# A nanobody interface on phosphoribosyl-AMP cyclohydrolase

## The target surface

The nanobody (VHH) covered a patch of bacterial phosphoribosyl-AMP cyclohydrolase where the end of a helix and the loop after it lie beside β-strands. This surface mixed aliphatic side chains with polar and charged groups.

Target sequence: MIQLDFAKSKDGLLPAIVQDYLSGDVLMLAYINQESWEKTLQTGKAHFWSRSRHMLWLKGETSGHVQLIREVLVDCDQDTVVFKVDQLGGAACHKGYGSCFYRRVTDDSLTIIGEKVFDPSAVYGKK

Starting binder sequence: QVQLVESGGGLVQPGRSLRLSCAASGYTVSEYASAWYRQAPGKQRELVASILPGNITNYADSVKGRFTISRDNGKNTVYLQMNSLKPEDTAVYYCNVKGGDYWGQGTQVTVSS

The predicted pose of the binder on its target:
């Protein structure tokens, strides 16, 4: 198993960029530790470490909309990865967009540049 | 429609070898993760080996150096070569493909003297 330099980070976390394998779109950024890295390579599904919940996080566990690994890239000093994935369900963002990066900075405002793939209130209930 | 055909299980003596095969149709095995799991009676199903796109392989500690996962893209088939078999390898072995979406029917491997 390829080892990443988790010791470089004081909290043992390294960034993972998630990119759509076919389109090349950046879908999200999250953090991995040794456990989530190993689980990802063992299962072929993107796993992360939730800093707020202090636990392993399988992306899409509740919805079934997991991120299937198609390719893994490691940066030159082995402290950042890219997961190129098939995003099941078409949306990486819990707000229903294909990417978490669905807003463009324009002057002093945020402009939505994506389309919803699903209605979050229909999936996660009302807010 | 995804279909999986598992084969190669059987009864063998300790120290012998078996090769399990999982032939897939309805999708391309090289595009996604494939894995072999096993379940002994009264035990939880455990990961034995996995192979990801780019030939990234992983093994359970109990099988490292004895088992080898591979695939033949021309035959759309995933293999598990099991060498130096031990009685503790006795289990039903399951092929699992496309990141856990599809499971084979299971094939029995029994290692007994």
């Amino acid at each position: 198993m390829i080892q990443l330099d988790f010791a470089k980070s004081k909290d043992g976390l390294l960034p993972a960029i998630v990119q759509d394998y076919l389109s090349g779109d950046v879908l999200m950024l999250a953090y991995i530790n040794q456990e989530s890295w190993e689980k990802t390579l063992q299962t072929g599904k993107a796993h992360f470490w939730s800093r707020s919940r202090h636990m392993l996080w399988l992306k899409g566990e509740t919805s079934g909309h997991v991120q299937l690994i198609r390719e893994v890239l490691v940066d030159c000093d082995q402290d950042t990865v890219v997961f190129k994935v098939d995003q099941l369900g078409g949306a990486a963002c819990h707000k229903g967009y294909g990417s978490c990066f669905y807003r463009r900075v324009t002057d002093d405002s945020l402009t939505i540049i994506g389309e919803k793939v699903f209605d979050p209130s229909a999936v996660y209930g009302k807010k | 429609q995804v279909q999986l055909v598992e084969s190669g299980g059987g009864l063998v003596q300790p120290g012998r070898s078996l090769r399990l095969s999982c032939a897939a149709s309805g999708y391309t095995v090289s595009e996604y993760a494939s894995a072999w799991y096993r379940q002994a009676p009264g035990k939880q199903r455990e990961l034995v080996a996995s192979i990801l796109p780019g030939n990234i392989t992983n093994y359970a500690d109990s099988v490292k150096g004895r088992f080898t996962i591979s695939r033949d893209n021309g035959k759309n088939t995933v293999y598990l070569q099991m060498n130096s078999l031990k009685p503790e390898d006795t289990a039903v072995y399951y092929c699992n493909v496309k990141g856990g979406d599809y499971w084979g029917q299971g094939t029995q491997v029994t290692v007994s003297s």

Residues are numbered sequentially along each chain, without an antibody numbering scheme. All structures were computed, and every statement about binding is a prediction from a modelled interface, not a measurement.

At the start, binder CDR1 residues E31 and Y32 lay against the target strands around L68, R70 and D86. CDR2 spanned the strands and the helix: L52 touched target L41, G44 and I69, P53 met R70, I56 met V72, and S50 and N58 hydrogen-bonded to the helix backbone. Framework residue L47 rested on target Q42, while CDR3 residues K98 and G99 reached target L68 and K45, respectively. Each step applied an edit to the best design so far and was compared with that design.

## The helix end and the neighbouring strands

In step 1, the CDR2 edit N58->S raised predicted affinity. Asparagine had touched target L41 and Q42 and hydrogen-bonded to the L41 backbone, whereas serine kept only the Q42 contact in this model. The contacts did not explain the gain. S58 was carried forward.

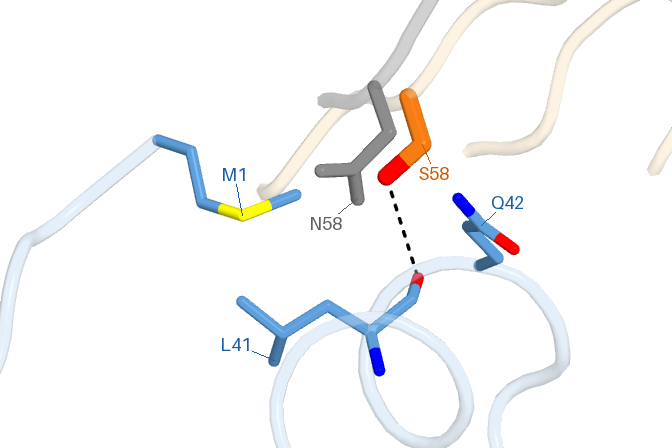
N58->S near target M1, L41 and Q42, with the old side chain in gray, the new one in orange and target residues in blue. These views use one predicted model apiece and draw its polar contacts as dashes; the text goes by what most predictions agree on, which may be fewer bonds.

Step 2, P53->V in CDR2, was predicted to be strongly deleterious. Proline had rested against target R70, and the valine variant could not be placed reliably on the target. Proline restricts the backbone, so its replacement may have loosened a loop shape suited to this strand.

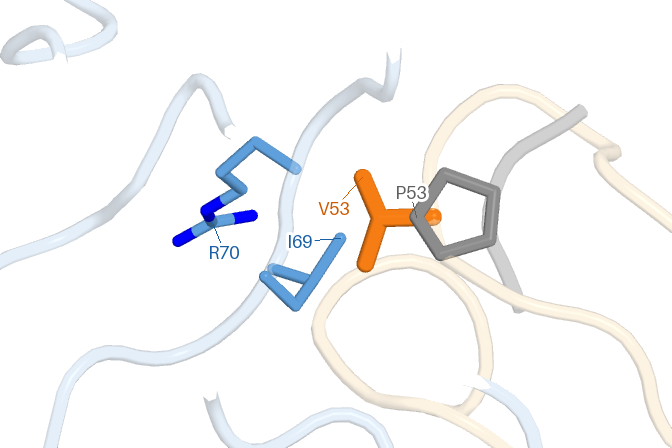
P53->V beside target I69 and R70.

With Y32->W in CDR1, step 3 gave what was expected to be a much weaker binder. Tyrosine had lain against target L68, R70 and D86 and hydrogen-bonded to D86. No dependable binding mode emerged for tryptophan, whose larger ring may have fitted this site poorly.

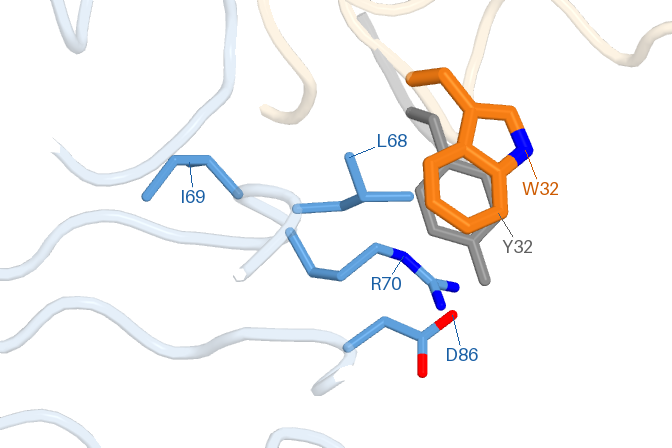
Y32->W with target L68, I69, R70 and D86.

Step 4 introduced G99->S in CDR3, and predicted affinity fell sharply. In the best design so far, glycine only grazed target L68, yet serine left the binder's position uncertain. The loop may have needed glycine's backbone freedom or small size.

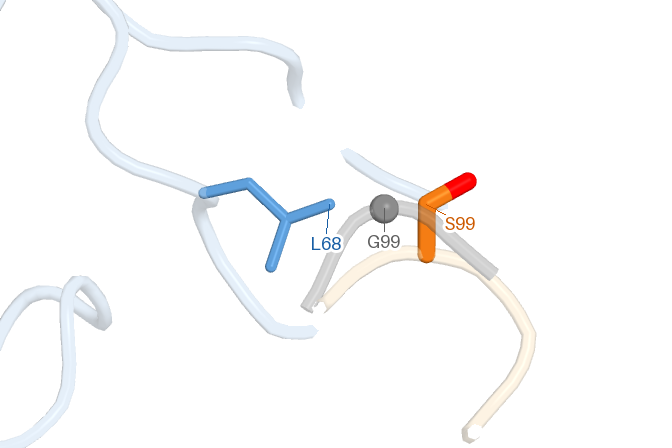
G99->S near target L68, overlaid on the earlier design's pose.

The CDR2 edit S50->A in step 5 was predicted to be beneficial. Alanine preserved the contact with target Q42 but gave up serine's hydrogen bond to the Q42 backbone. That bond may not have repaid the cost of removing water from the hydroxyl. A50 joined S58 in the best design so far.

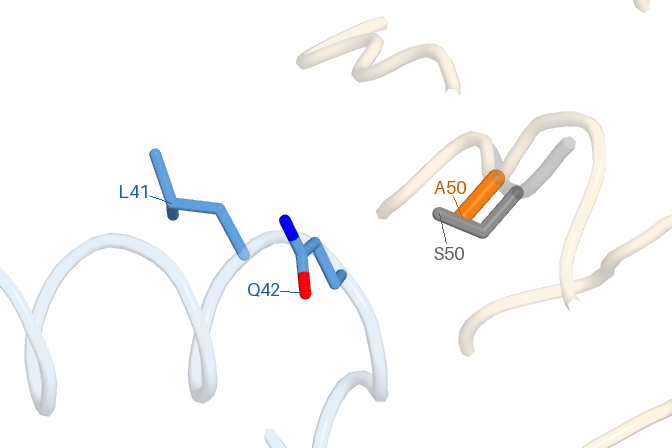
S50->A beside target L41 and Q42.

Step 6 repeated P53->V, now alongside A50, and was again predicted to impair binding severely. Proline's contact with target R70 gave way to an unreliable model of the complex, suggesting that the nearby alanine had not relaxed the preference for proline.

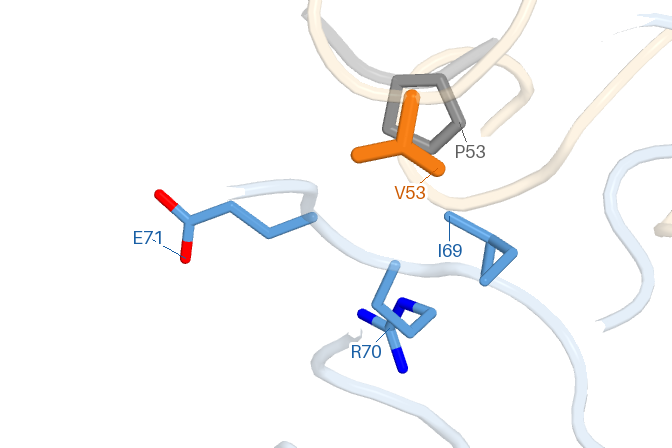
P53->V near target I69, R70 and E71, overlaid on the earlier design's pose.

Y32->W also returned, in step 7, with another large fall in predicted affinity. Tyrosine had retained its packing on the strands and its bond to target D86, while the tryptophan variant again lacked a credible placement.

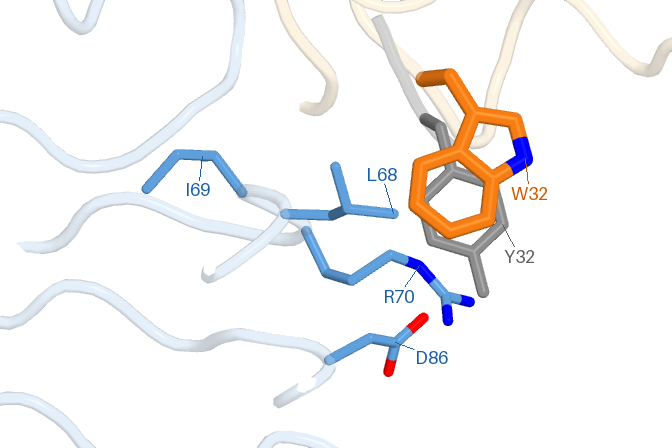
Y32->W among target L68, I69, R70 and D86.

## CDR3 at the target loop, CDR1 on the strands

Step 8, K98->F in CDR3, was predicted to impair binding. Lysine had by then settled against target T43. Phenylalanine instead touched target L68 and made a backbone hydrogen bond to target K45, which also gained a backbone hydrogen bond from binder G99 and a salt bridge with binder D101. These added contacts did not account for the decline, a reminder that a busier interface need not be more favorable.

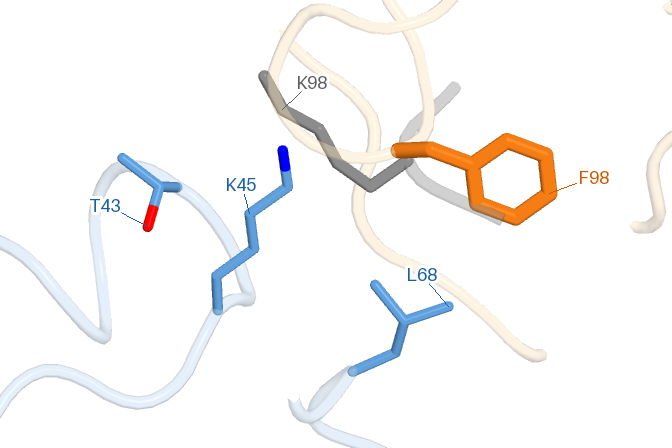
K98->F with target T43, K45 and L68.

After K98->Y in step 9, the variant was expected to be a weaker binder. Tyrosine made only marginal contact with target T43, where lysine had packed. Together with the phenylalanine result, this suggested that a flexible, positively charged side chain suited the position better than an aromatic ring.

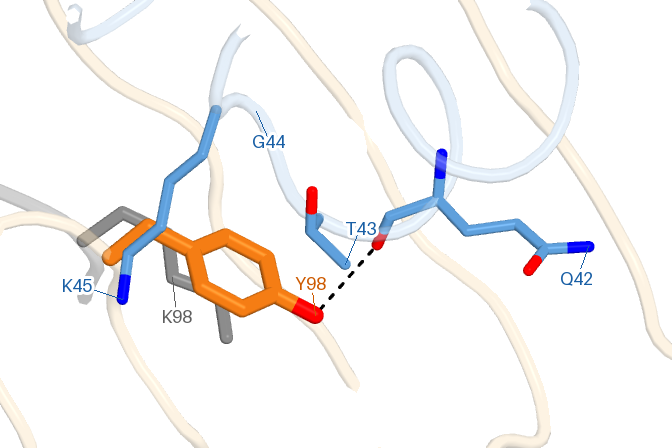
K98->Y near target Q42, T43, G44 and K45.

Step 10 made the edit Y32->R, and predicted affinity dropped steeply. Arginine could in principle have paired with target D86, but no trustworthy arrangement was found. Losing the ring against target L68 and bringing a positive charge near target R70 were both plausible causes.

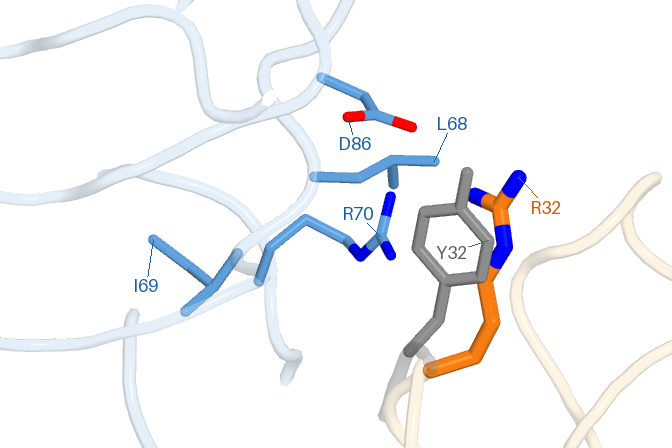
Y32->R near target L68, I69, R70 and D86, overlaid on the earlier design's pose.

In step 11, K98->E was predicted to be highly deleterious. Lysine had rested on target T43, whereas the glutamate variant had no well-defined position on the target. The loss exceeded that with either aromatic residue, so reversing the charge may have cost more than removing it. K98 was retained.

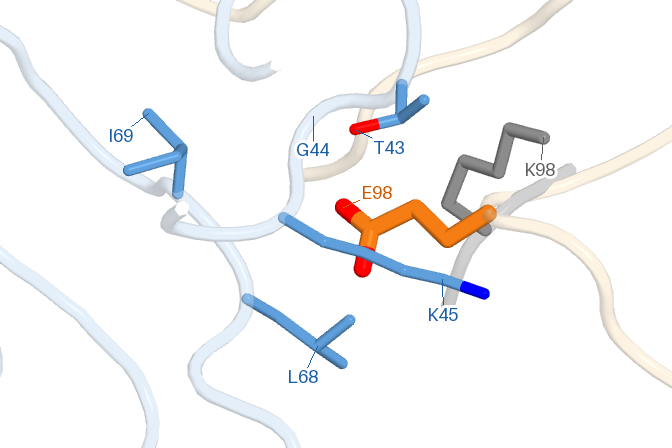
K98->E near target T43, G44, K45, L68 and I69, overlaid on the earlier design's pose.

## CDR2 and CDR1 around target Q42 and R70

Step 12, S58->L, greatly lowered predicted affinity. In the model containing A50, serine touched target Q42 and hydrogen-bonded to the backbone of target L41. The leucine variant could not be positioned with confidence, perhaps because its side chain offered no polar group to the helix end.

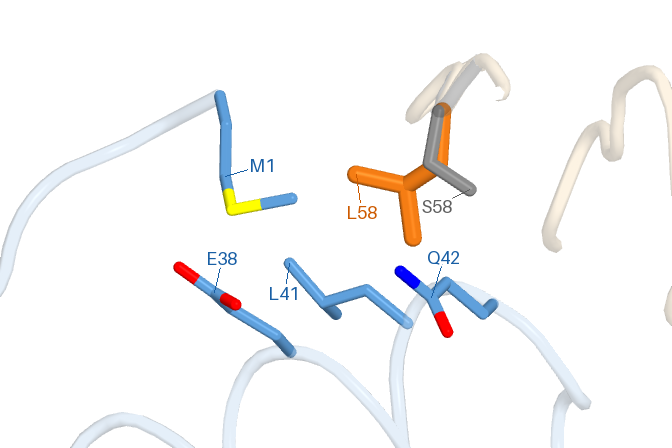
S58->L near target M1, E38, L41 and Q42, overlaid on the earlier design's pose.

S58->N in step 13 restored the starting residue and was predicted to impair binding markedly. Serine's contacts with target L41 and Q42 were replaced by no reliable interface, so polarity alone was evidently insufficient. Asparagine had formed an interface alongside S50 in the starting design, which suggested that binder positions 50 and 58 influenced each other.

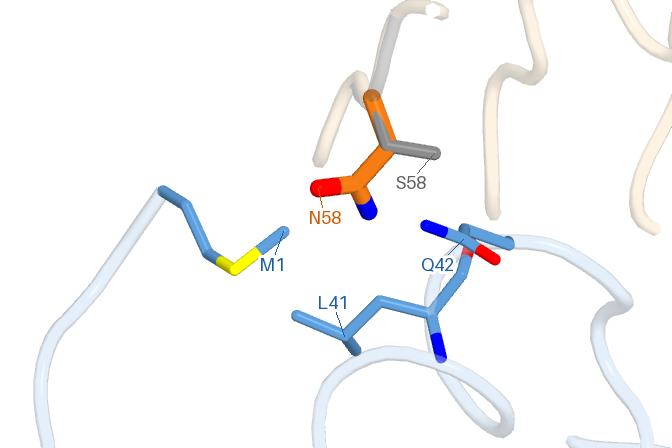
S58->N near target M1, L41 and Q42, overlaid on the earlier design's pose.

The P53->Y variant of step 14 was expected to be a far weaker binder. Aromatic rings can stack on arginine, but no convincing complex showed tyrosine taking over proline's contact with target R70. As with valine, loss of the backbone constraint was a possible reason.

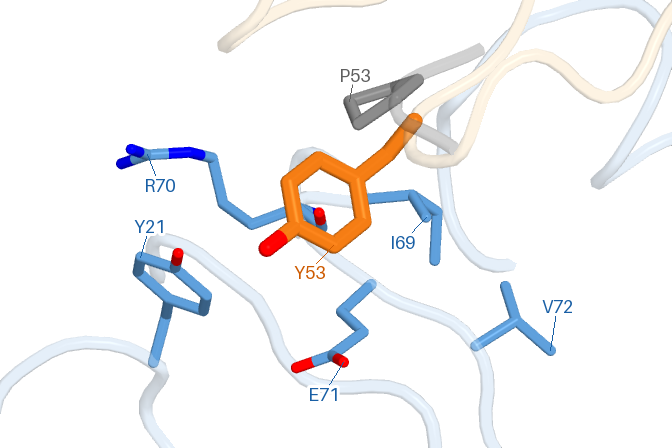
P53->Y near target Y21, I69, R70, E71 and V72, overlaid on the earlier design's pose.

With A50->L in step 15, predicted affinity fell by a wide margin. Alanine had sat against target Q42, and leucine left the binding mode unresolved. Since both serine and alanine had been accommodated, the space against the helix was probably too tight for a larger, branched side chain.

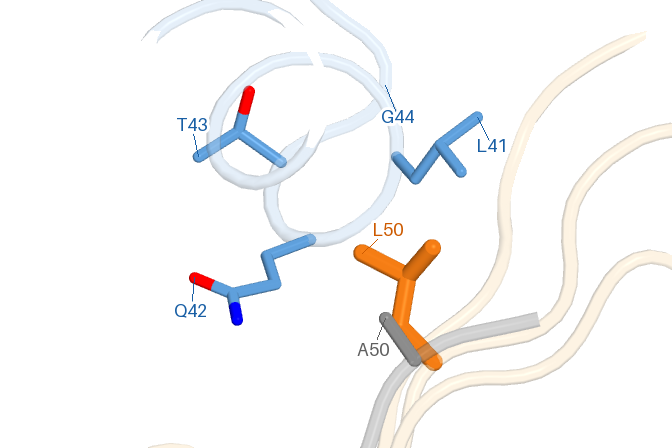
A50->L beside target L41, Q42, T43 and G44.

Step 16, E31->G in CDR1, was predicted to be very deleterious. Glutamate had leaned on target R70 and made a backbone hydrogen bond to it, while the glycine variant's placement was uncertain. Glycine can still form backbone bonds, so the loss may have reflected a floppier loop or removal of an acidic side chain beside the arginine.

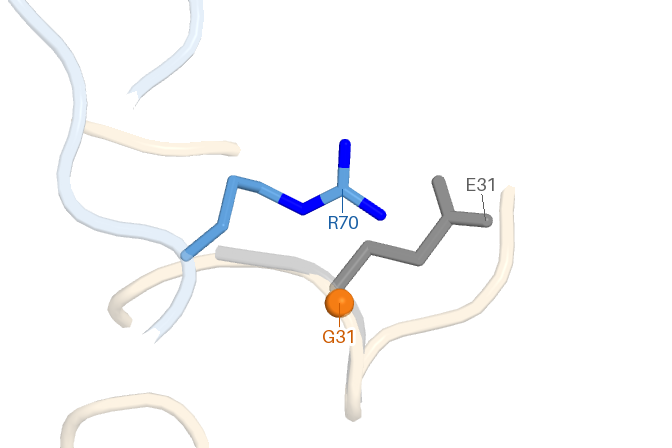
E31->G near target R70, overlaid on the earlier design's pose.

In step 17, S58->Y was predicted to improve binding. Serine's hydrogen bond to the target L41 backbone was lost, but tyrosine spread across target M1, E38, L41 and Q42 and hydrogen-bonded to Q42. It apparently combined a broad packing surface with a polar group, a pairing that neither leucine nor asparagine offered. Their results were therefore unlikely to reflect size alone. Y58 was carried forward with A50.

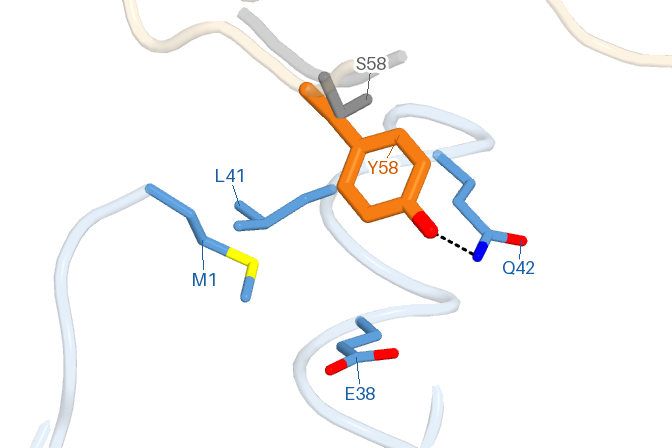
S58->Y with target M1, E38, L41 and Q42.

Step 18 applied Y32->W to this design, and predicted affinity again fell sharply. This time the variant could be placed: tryptophan kept the contact with target L68 and a hydrogen bond to D86, but lost tyrosine's packing against target R70 and D86. The fit of the ring thus appeared to matter even when a hydrogen bond survived. Y32 was retained.

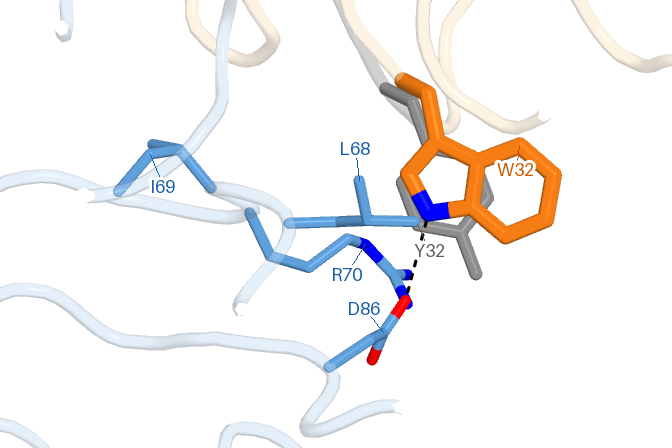
Y32->W alongside target L68, I69, R70 and D86.

## The whole interface

The best design overall differed from the start by S50->A and N58->Y, the latter reached through serine. It was expected to be a much stronger binder than the starting nanobody, although its interface was modelled with only moderate confidence.

Final binder sequence: QVQLVESGGGLVQPGRSLRLSCAASGYTVSEYASAWYRQAPGKQRELVAAILPGNITYYADSVKGRFTISRDNGKNTVYLQMNSLKPEDTAVYYCNVKGGDYWGQGTQVTVSS

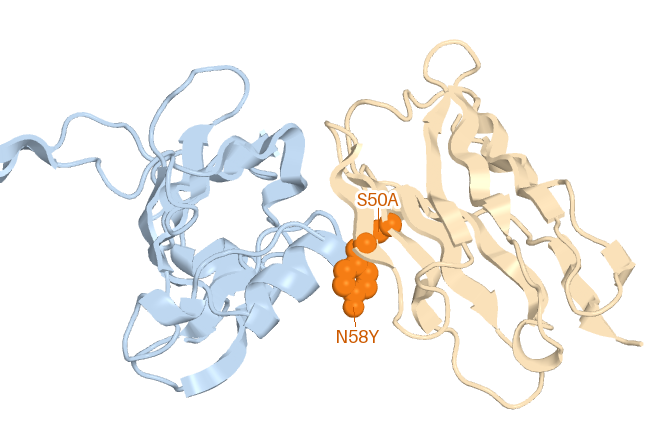
The final complex, with the target in pale blue, the binder in pale orange and the side chains changed by S50->A and N58->Y as orange spheres.

At the target helix, the predictions favored a small, nonpolar alanine at binder position 50 and a tyrosine at position 58 that could both cover the surface and hydrogen-bond to target Q42. On the strands, they favored binder Y32 against target L68, R70 and D86, with binder E31 and P53 also meeting R70. In CDR3, they favored lysine at position 98 and glycine at 99. Binder L47, L52 and I56 supplied aliphatic contacts in both the starting and final models, but were never edited, so their preferences remained untested.

The predictions disfavored the bulk of leucine at position 50, leucine or asparagine at 58, tryptophan or arginine at 32, and aromatic or especially acidic residues at 98. They also went against every tested edit that removed a loop proline or added or removed a glycine. Overall, they favored a binder that preserved its loop shapes and its fit around target R70 and D86 while extending its packing along the helix.